Researcher: The target is a phage tail protein from Gammaproteobacteria, possibly one domain of it: MAKVTELKKPIKRGEKEITSINFQEPNSGSLRGLELMAIMRMDVTQVRKLVPRISDITEAEFDTLCPADLASVCADVVGFFME

The starting nanobody, numbered sequentially, is: QVQLQESGGGLVQAGGSLRLSCAASAAISSFIAVGWYRQAPGKERAAAAAAFSNGLTYAADSVKGRFTISRDNAKNTVYLQMNSLKPEDTAVYYCAAIADSGTLLRYWGQGTQVTVSS

Predicted structure:
Amino acid sequence: MAKVTELKKPIKRGEKEITSINFQEPNSGSLRGLELMAIMRMDVTQVRKLVPRISDITEAEFDTLCPADLASVCADVVGFFME
Amino acid sequence: QVQLQESGGGLVQAGGSLRLSCAASAAISSFIAVGWYRQAPGKERAAAAAAFSNGLTYAADSVKGRFTISRDNAKNTVYLQMNSLKPEDTAVYYCAAIADSGTLLRYWGQGTQVTVSS
């Protein structure tokens, strides 16, 4: 399962701009060391750690998200656990 | 034990609209999320849209821009406004609530059929 999150403010990566993030479904490996209930509550520290494990976005790039995009990313990531 | 009761399903032509309601027996503000799952014929049940306790909402890619979730905390009711309906939206729609009691607890409604004819 994959999820695409469209960004209001693109991430700049050198000459390129990233306008969306493709998330892959988490598994036990990508969740290692994280707290499921913290992610479900949208704890930004936990989500920040998970995002690079399930996408091609780095923690540094995650840190550049505007508040609206951060909210979208959190909601979409938590969406994987709604199943 | 939480009870969830759906209403508003039915038959509608493609391009039409429906509004689903889910009444909860407990305060919806006490759940991590309340939302809607759907199960199309021959498919696995999947999340369609959800409202989180912090005010954020989630929508599956297939329904973004067409489905809007909202809630009325005073009535303990969550609504799903479905616009621009397509035949592939045909499914049983289940209201669900997710609570934290040390682990994720999920409560399910009975389901309501939505049928979109072409």
């Amino acid at each position: 399962m994959a999820k695409v999150t469209e960004l209001k403010k693109p991430i700049k990566r050198g000459e390129k701009e990233i306008t969306s993030i493709n998330f892959q479904e988490p598994n036990s490996g990508s969740l290692r060391g994280l707290e499921l209930m913290a992610i479900m509550r949208m704890d930004v520290t936990q989500v920040r750690k998970l995002v690079p494990r399930i996408s091609d976005i780095t923690e540094a790039e995650f840190d550049t998200l505007c508040p609206a995009d951060l909210a979208s990313v959190c909601a979409d990531v938590v969406g994987f656990f709604m199943e | 034990q939480v009870q969830l009761q759906e209403s508003g399903g039915g038959l509608v032509q493609a391009g039409g609209s429906l509004r689903l309601s889910c009444a909860a027996s407990a305060a919806i503000s006490s759940f991590i999320a309340v939302g809607w799952y759907r199960q199309a014929p021959g498919k696995e049940r999947a999340a369609a849209a959800a409202a989180f306790s912090n005010g954020l909402t989630y929508a599956a890619d297939s329904v973004k821009g067409r489905f809007t979730i909202s809630r009325d905390n005073a009535k303990n009711t969550v609504y799903l406004q479905m616009n621009s309906l397509k035949p592939e939206d045909t499914a049983v729609y289940y209201c669900a609530a997710i609570a934290d009691s040390g682990t994720l607890l999920r409560y399910w409604g009975q389901g309501t059929q939505v049928t979109v004819s072409s």

Modeller: All structures and outcomes here come from computation, not from experiment.

Researcher: Before I put N54V with Y58Q on the order sheet, does the pair hurt binding?

Modeller: Yes, predicted binding suffers. In the binder's CDR2, N54 grazes target M42, and Y58 rests against target D76 and G79. The variant has no reliable pose, so neither replacement can be singled out.

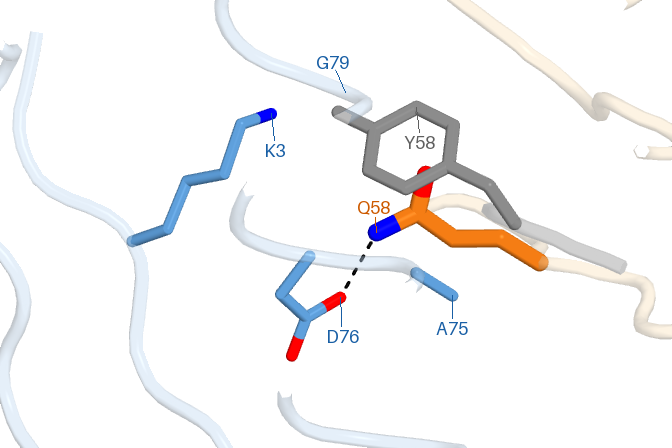
Y58Q near target K3, A75, D76 and G79, with the old side chain gray, the new one orange and target residues blue. Dashes in these pictures mark polar contacts in a single prediction; some don't hold up in repeat predictions, and the text doesn't count them.

Researcher: Does L105K make the association less stable?

Modeller: No, the modelled association becomes more stable, and this variant becomes the reference. Neither side chain at this CDR3 position steadily touches the target. Binder I32 gains contact with target R41 while binder D100 loses target M37, so any benefit is presumably indirect.

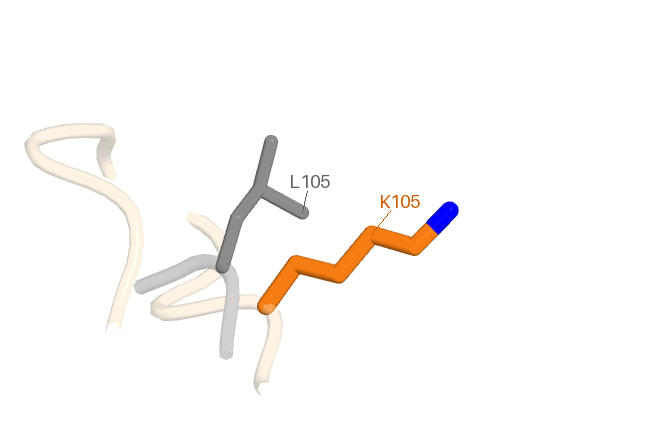
L105K, with no target residue close enough to draw.

Researcher: Assuming T57A with L104I were built, would it beat the reference?

Modeller: Probably not; it is predicted to fall far short. Position 57 in CDR2 only brushes target A75 either way, and isoleucine in CDR3 keeps leucine's contacts with target L36, M37 and M40. Elsewhere, binder A33 loses target M82, binder F52 loses target A75, and binder A59 loses its backbone hydrogen bond to target K3. Either replacement could be responsible.

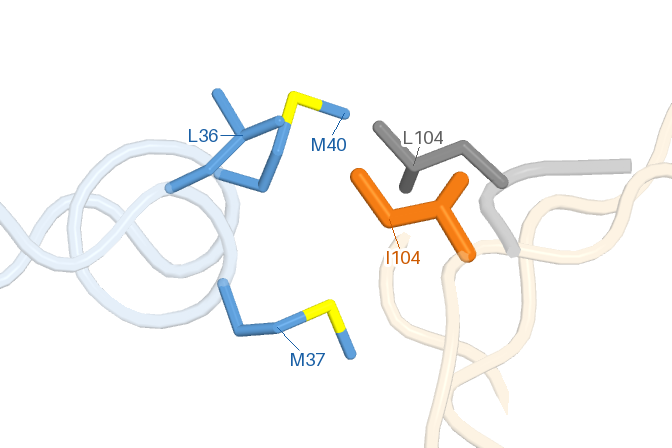
L104I beside target L36, M37 and M40.

Researcher: I'm thinking about Y58P with D100P. Worth it?

Modeller: Probably not; binding is predicted to fall sharply. The variant gives up the tyrosine against target D76 and G79 and the CDR3 salt bridge to target R41, and no dependable pose emerges. Proline also restricts the backbone, which may add to the cost.

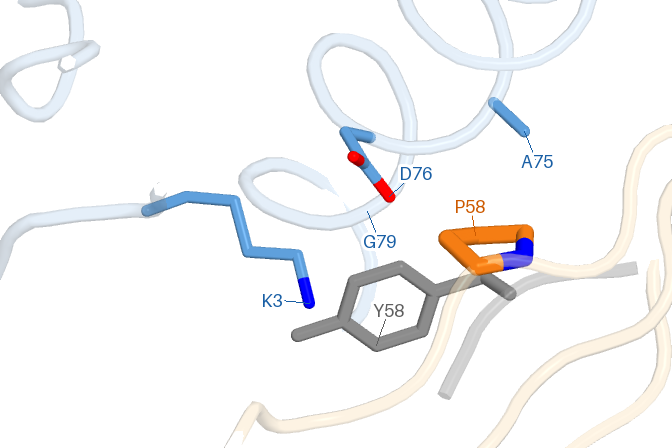
Y58P, laid onto the earlier design's pose, near target K3, A75, D76 and G79.

Researcher: Would ordering D100G with L104N cost me binding?

Modeller: Yes, heavily, by prediction, and the pose becomes uncertain. Glycine cannot pair with target R41, and polar asparagine seems a poor match for the greasy target patch of L36, M37 and M40 that leucine covers.

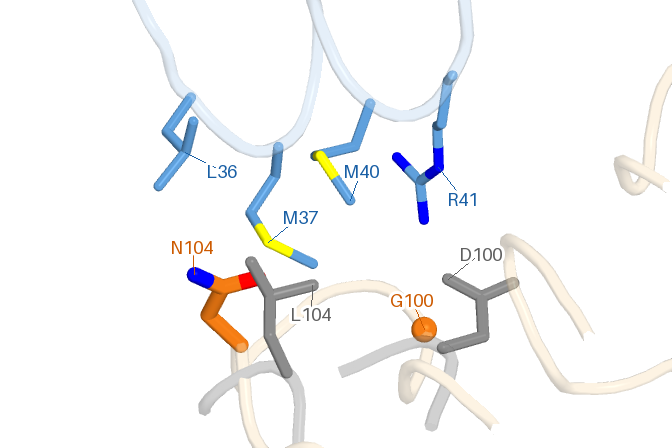
L104N and D100G near target L36, M37, M40 and R41.

Researcher: Do N54Y and L104F destabilize the association?

Modeller: Yes, it is computed to be less stable. Unlike the lightly touching asparagine, Y54 lies against target M40, R41 and M42 and hydrogen-bonds to the M40 backbone. F104 keeps leucine's partners. However, binder F52 loses target M42 and A75, and binder L56 loses target A71, so the added bulk may displace useful CDR2 contacts.

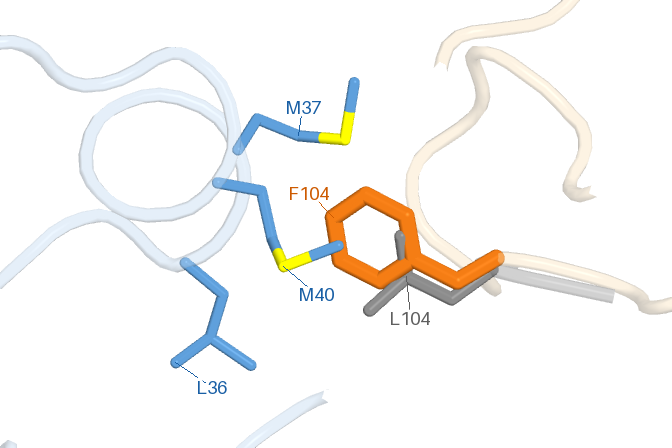
L104F beside target L36, M37 and M40.

Researcher: Would a variant with L56Y and S101M outdo the reference?

Modeller: Probably not; its predicted binding is weaker. Tyrosine in CDR2 keeps leucine's contacts with target M42 and A71 and adds C74. In CDR3, serine skims target M37, whereas methionine finds no steady partner. These contacts don't explain the decline.

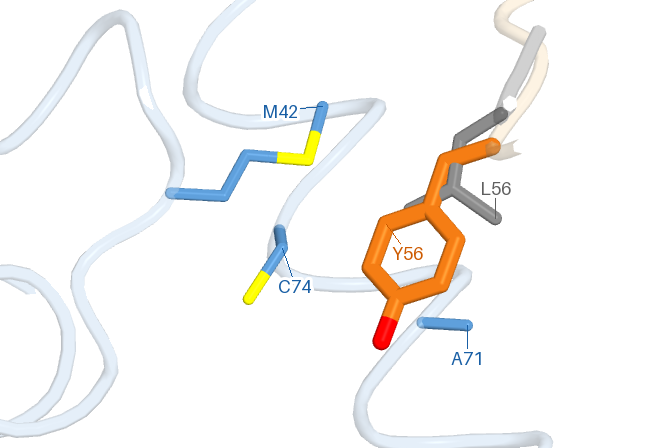
L56Y beside target M42, A71 and C74.

Researcher: Is L56V with Y58R worth trying?

Modeller: Probably, yes. A large gain in binding is predicted, making this the reference. Valine leaves target M42 and sits against target A71 and A75. Where tyrosine only leaned on target D76 and G79, arginine forms a salt bridge with D76 and a hydrogen bond to target S72.

The pose shifts too: binder N54 settles against target M42 and hydrogen-bonds to the A71 backbone, while binder A59 and D61 lose contacts with target K3. Charge pairing and a compact side chain facing small alanines plausibly both help, but their shares are unknown.

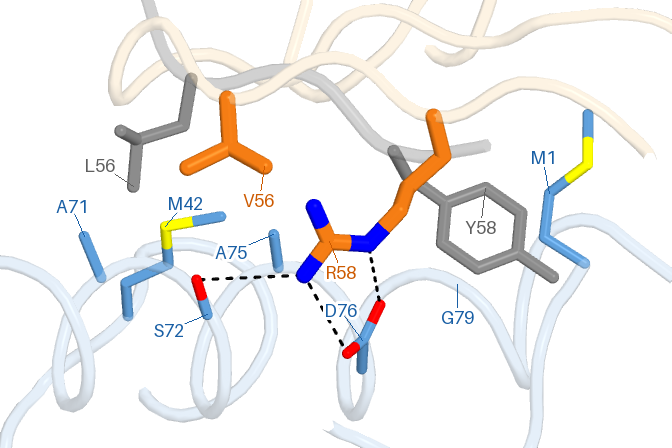
Y58R and L56V near target M42, A71, S72, A75, D76 and G79.

Researcher: Before I order D100F with L104F, do they harm binding?

Modeller: Yes, binding is expected to suffer. F100 trades the salt bridge with target R41 for contact with target L36, M37 and M40. F104 leaves L36 and M37, touching target M40 and F81 instead. The extra hydrophobic surface apparently doesn't repay what is lost.

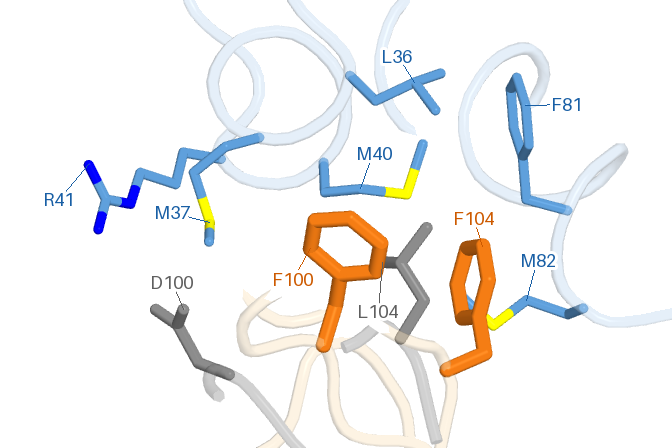
L104F and D100F near target L36, M37, M40, R41, F81 and M82.

Researcher: Does I98M loosen the association?

Modeller: No, predicted stability is about the same, and the reference keeps isoleucine. Methionine at this CDR3 position holds on to target M40 but loses target M82. Staying hydrophobic may be enough here.

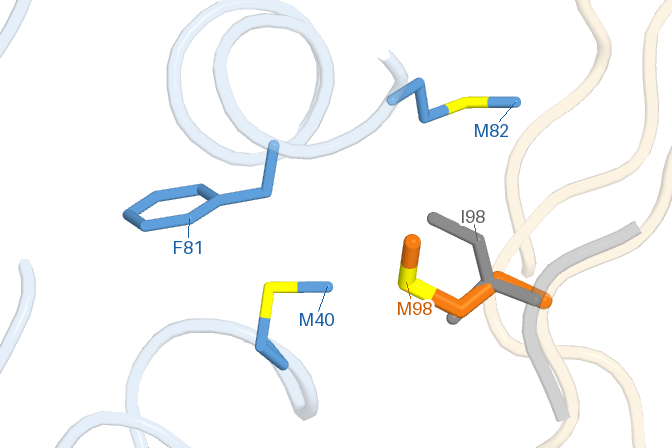
I98M near target M40, F81 and M82.

Researcher: If I32D with G35R were built, would it bind better than the reference?

Modeller: Probably not; it is modelled as far weaker, with no trustworthy pose. In CDR1, I32 rests on target M40 and G35 just reaches target M82. Charges facing these methionines may be costly, and arginine may not fit where glycine sits.

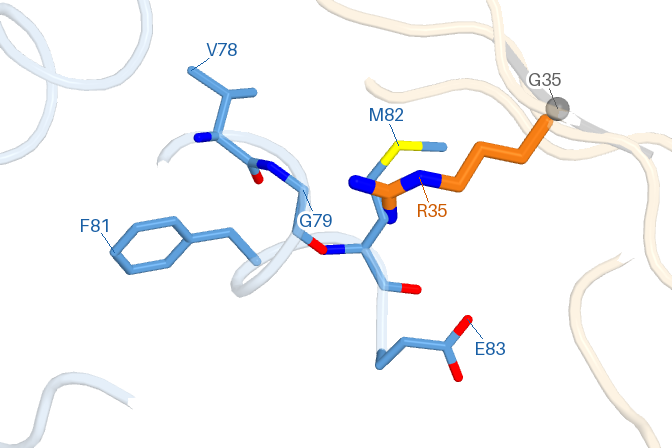
G35R, laid onto the earlier design's pose, near target V78, G79, F81, M82 and E83.

Researcher: What about D100P by itself? Worth it?

Modeller: Probably not; binding is predicted to fall. A backbone hydrogen bond to target R41 takes the place of the salt bridge. With nothing else replaced, this suggests that the aspartate's charge matters, though proline's rigidity could contribute.

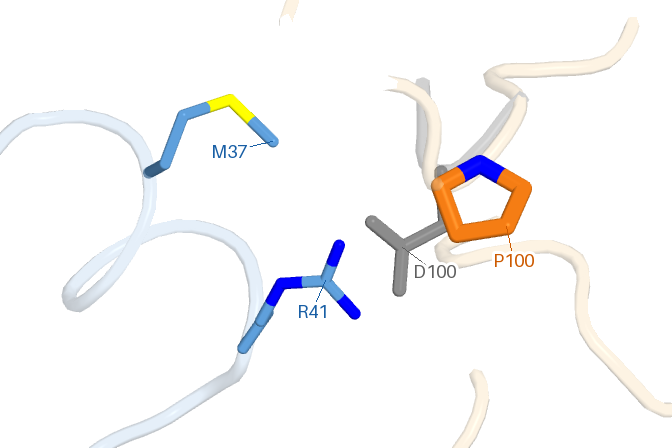
D100P near target M37 and R41.

Researcher: And if I order D100F alone, does binding suffer?

Modeller: Yes, according to the prediction. The ring again meets target L36, M37 and M40, but the R41 salt bridge goes, and binder L104 loses target L36. Every variant lacking D100 fares worse, which points to the value of that charge pair.

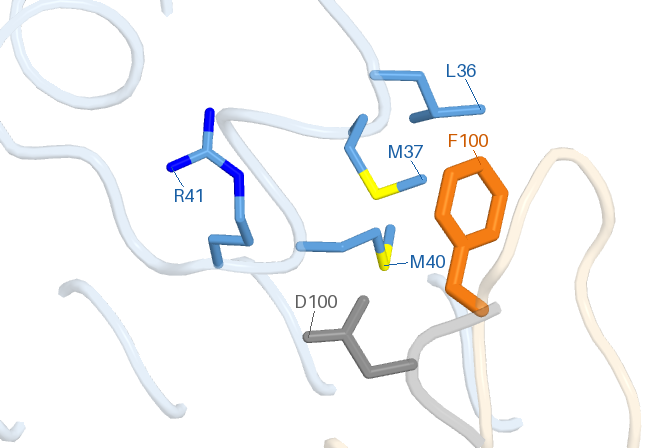
D100F beside target L36, M37, M40 and R41.

Researcher: Do G35F and F52E make the complex less stable?

Modeller: Yes, much less in the model, which finds no convincing pose. Binder F52 spans target M42, A75, V78, G79 and M82, a nonpolar surface that probably suits glutamate poorly. A ring replacing G35 may also crowd target M82.

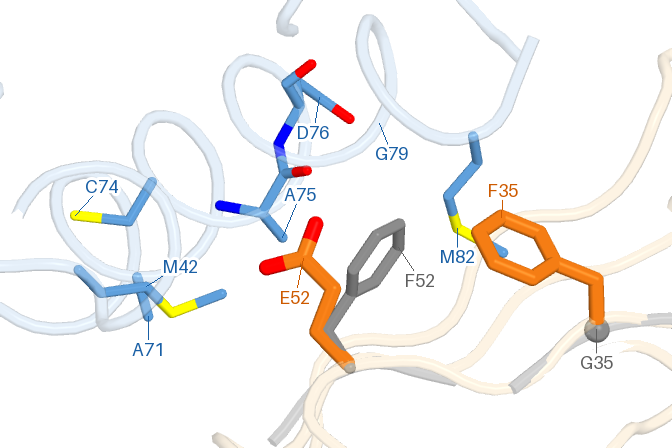
F52E and G35F, laid onto the earlier design's pose, near target M42, A71, C74, A75, D76, G79 and M82.

Researcher: Would I32L with S101D beat the reference?

Modeller: Most likely, yes; predicted binding improves, and both carry forward. Leucine keeps isoleucine's contact with target M40 and adds R41, while position 101 has no steady partner before or after. Binder I98 gains target F81, although binder F52 loses target M42 and M82. Leucine's reach may help, but neither replacement is isolated.

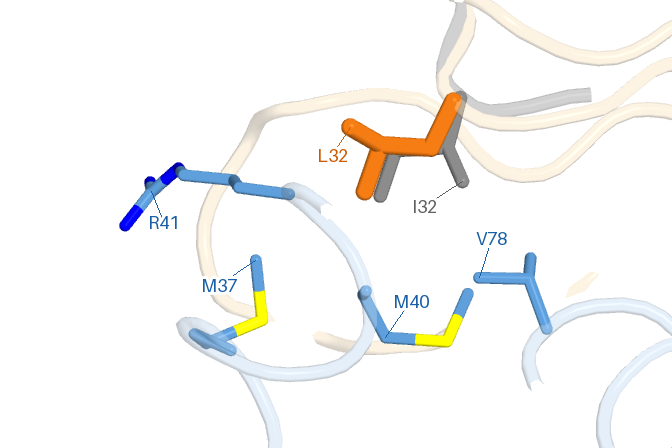
I32L near target M37, M40, R41 and V78.

Researcher: I'm considering F52S with V56Y. Worthwhile?

Modeller: Probably not; a steep drop in binding is predicted. Serine keeps target A75 but loses V78 and G79. Tyrosine keeps valine's partners, target A71 and A75, adding S72 and a hydrogen bond to the A68 backbone. Those additions seemingly cannot make up for the missing phenylalanine, and tyrosine may itself be unhelpful here.

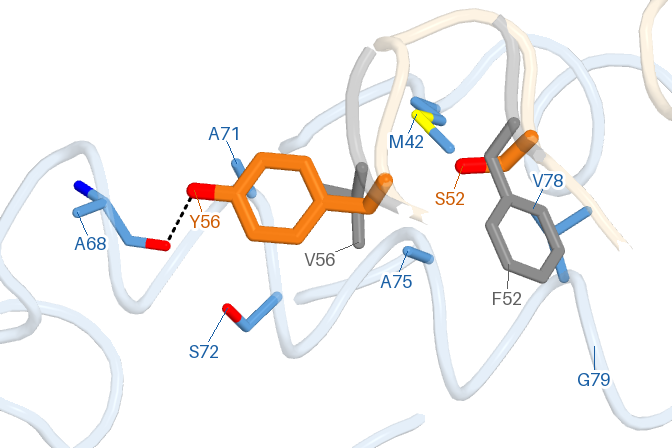
V56Y and F52S near target M42, A68, A71, S72, A75, V78 and G79.

Researcher: Which design comes out best overall?

Modeller: The one carrying I32L, L56V, Y58R, S101D and L105K. It has a confidently modelled interface and is predicted to bind far better than the start.

Its sequence is: QVQLQESGGGLVQAGGSLRLSCAASAAISSFLAVGWYRQAPGKERAAAAAAFSNGVTRAADSVKGRFTISRDNAKNTVYLQMNSLKPEDTAVYYCAAIADDGTLKRYWGQGTQVTVSS

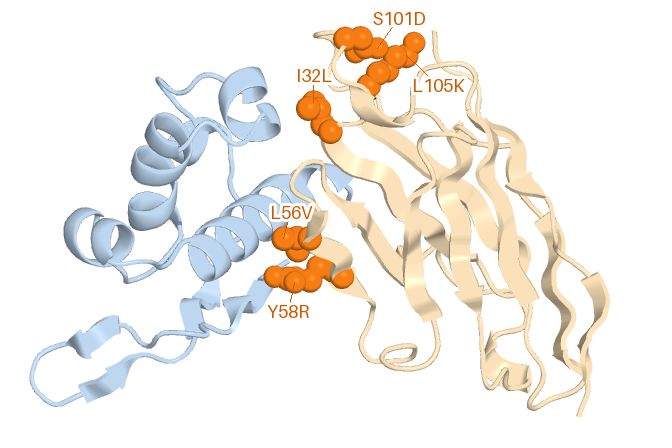
The final complex, with the target pale blue, the binder pale orange and side chains that differ from the start as orange spheres.

Researcher: So what does this target want from a binder?

Modeller: The predictions favor hydrophobic cover for its methionine-rich helical surface, flanked by matched charges. Binder L32, I98 and L104 gather around target M40, F52 covers target A75, V78 and G79, and compact V56 faces target A71 and A75. Binder D100 pairs with target R41, and binder R58 with target D76. Binder Y37 and R106, never varied, hydrogen-bond to the backbone at the target's C-terminal end.

The predictions argue against giving up the aspartate at binder position 100. Less certainly, since these come from paired replacements, they disfavor polar side chains at 32, 52 and 104, bulk at 35, and aromatic rings at 54, 56 and 104. Added contacts alone are no guarantee of better predicted binding.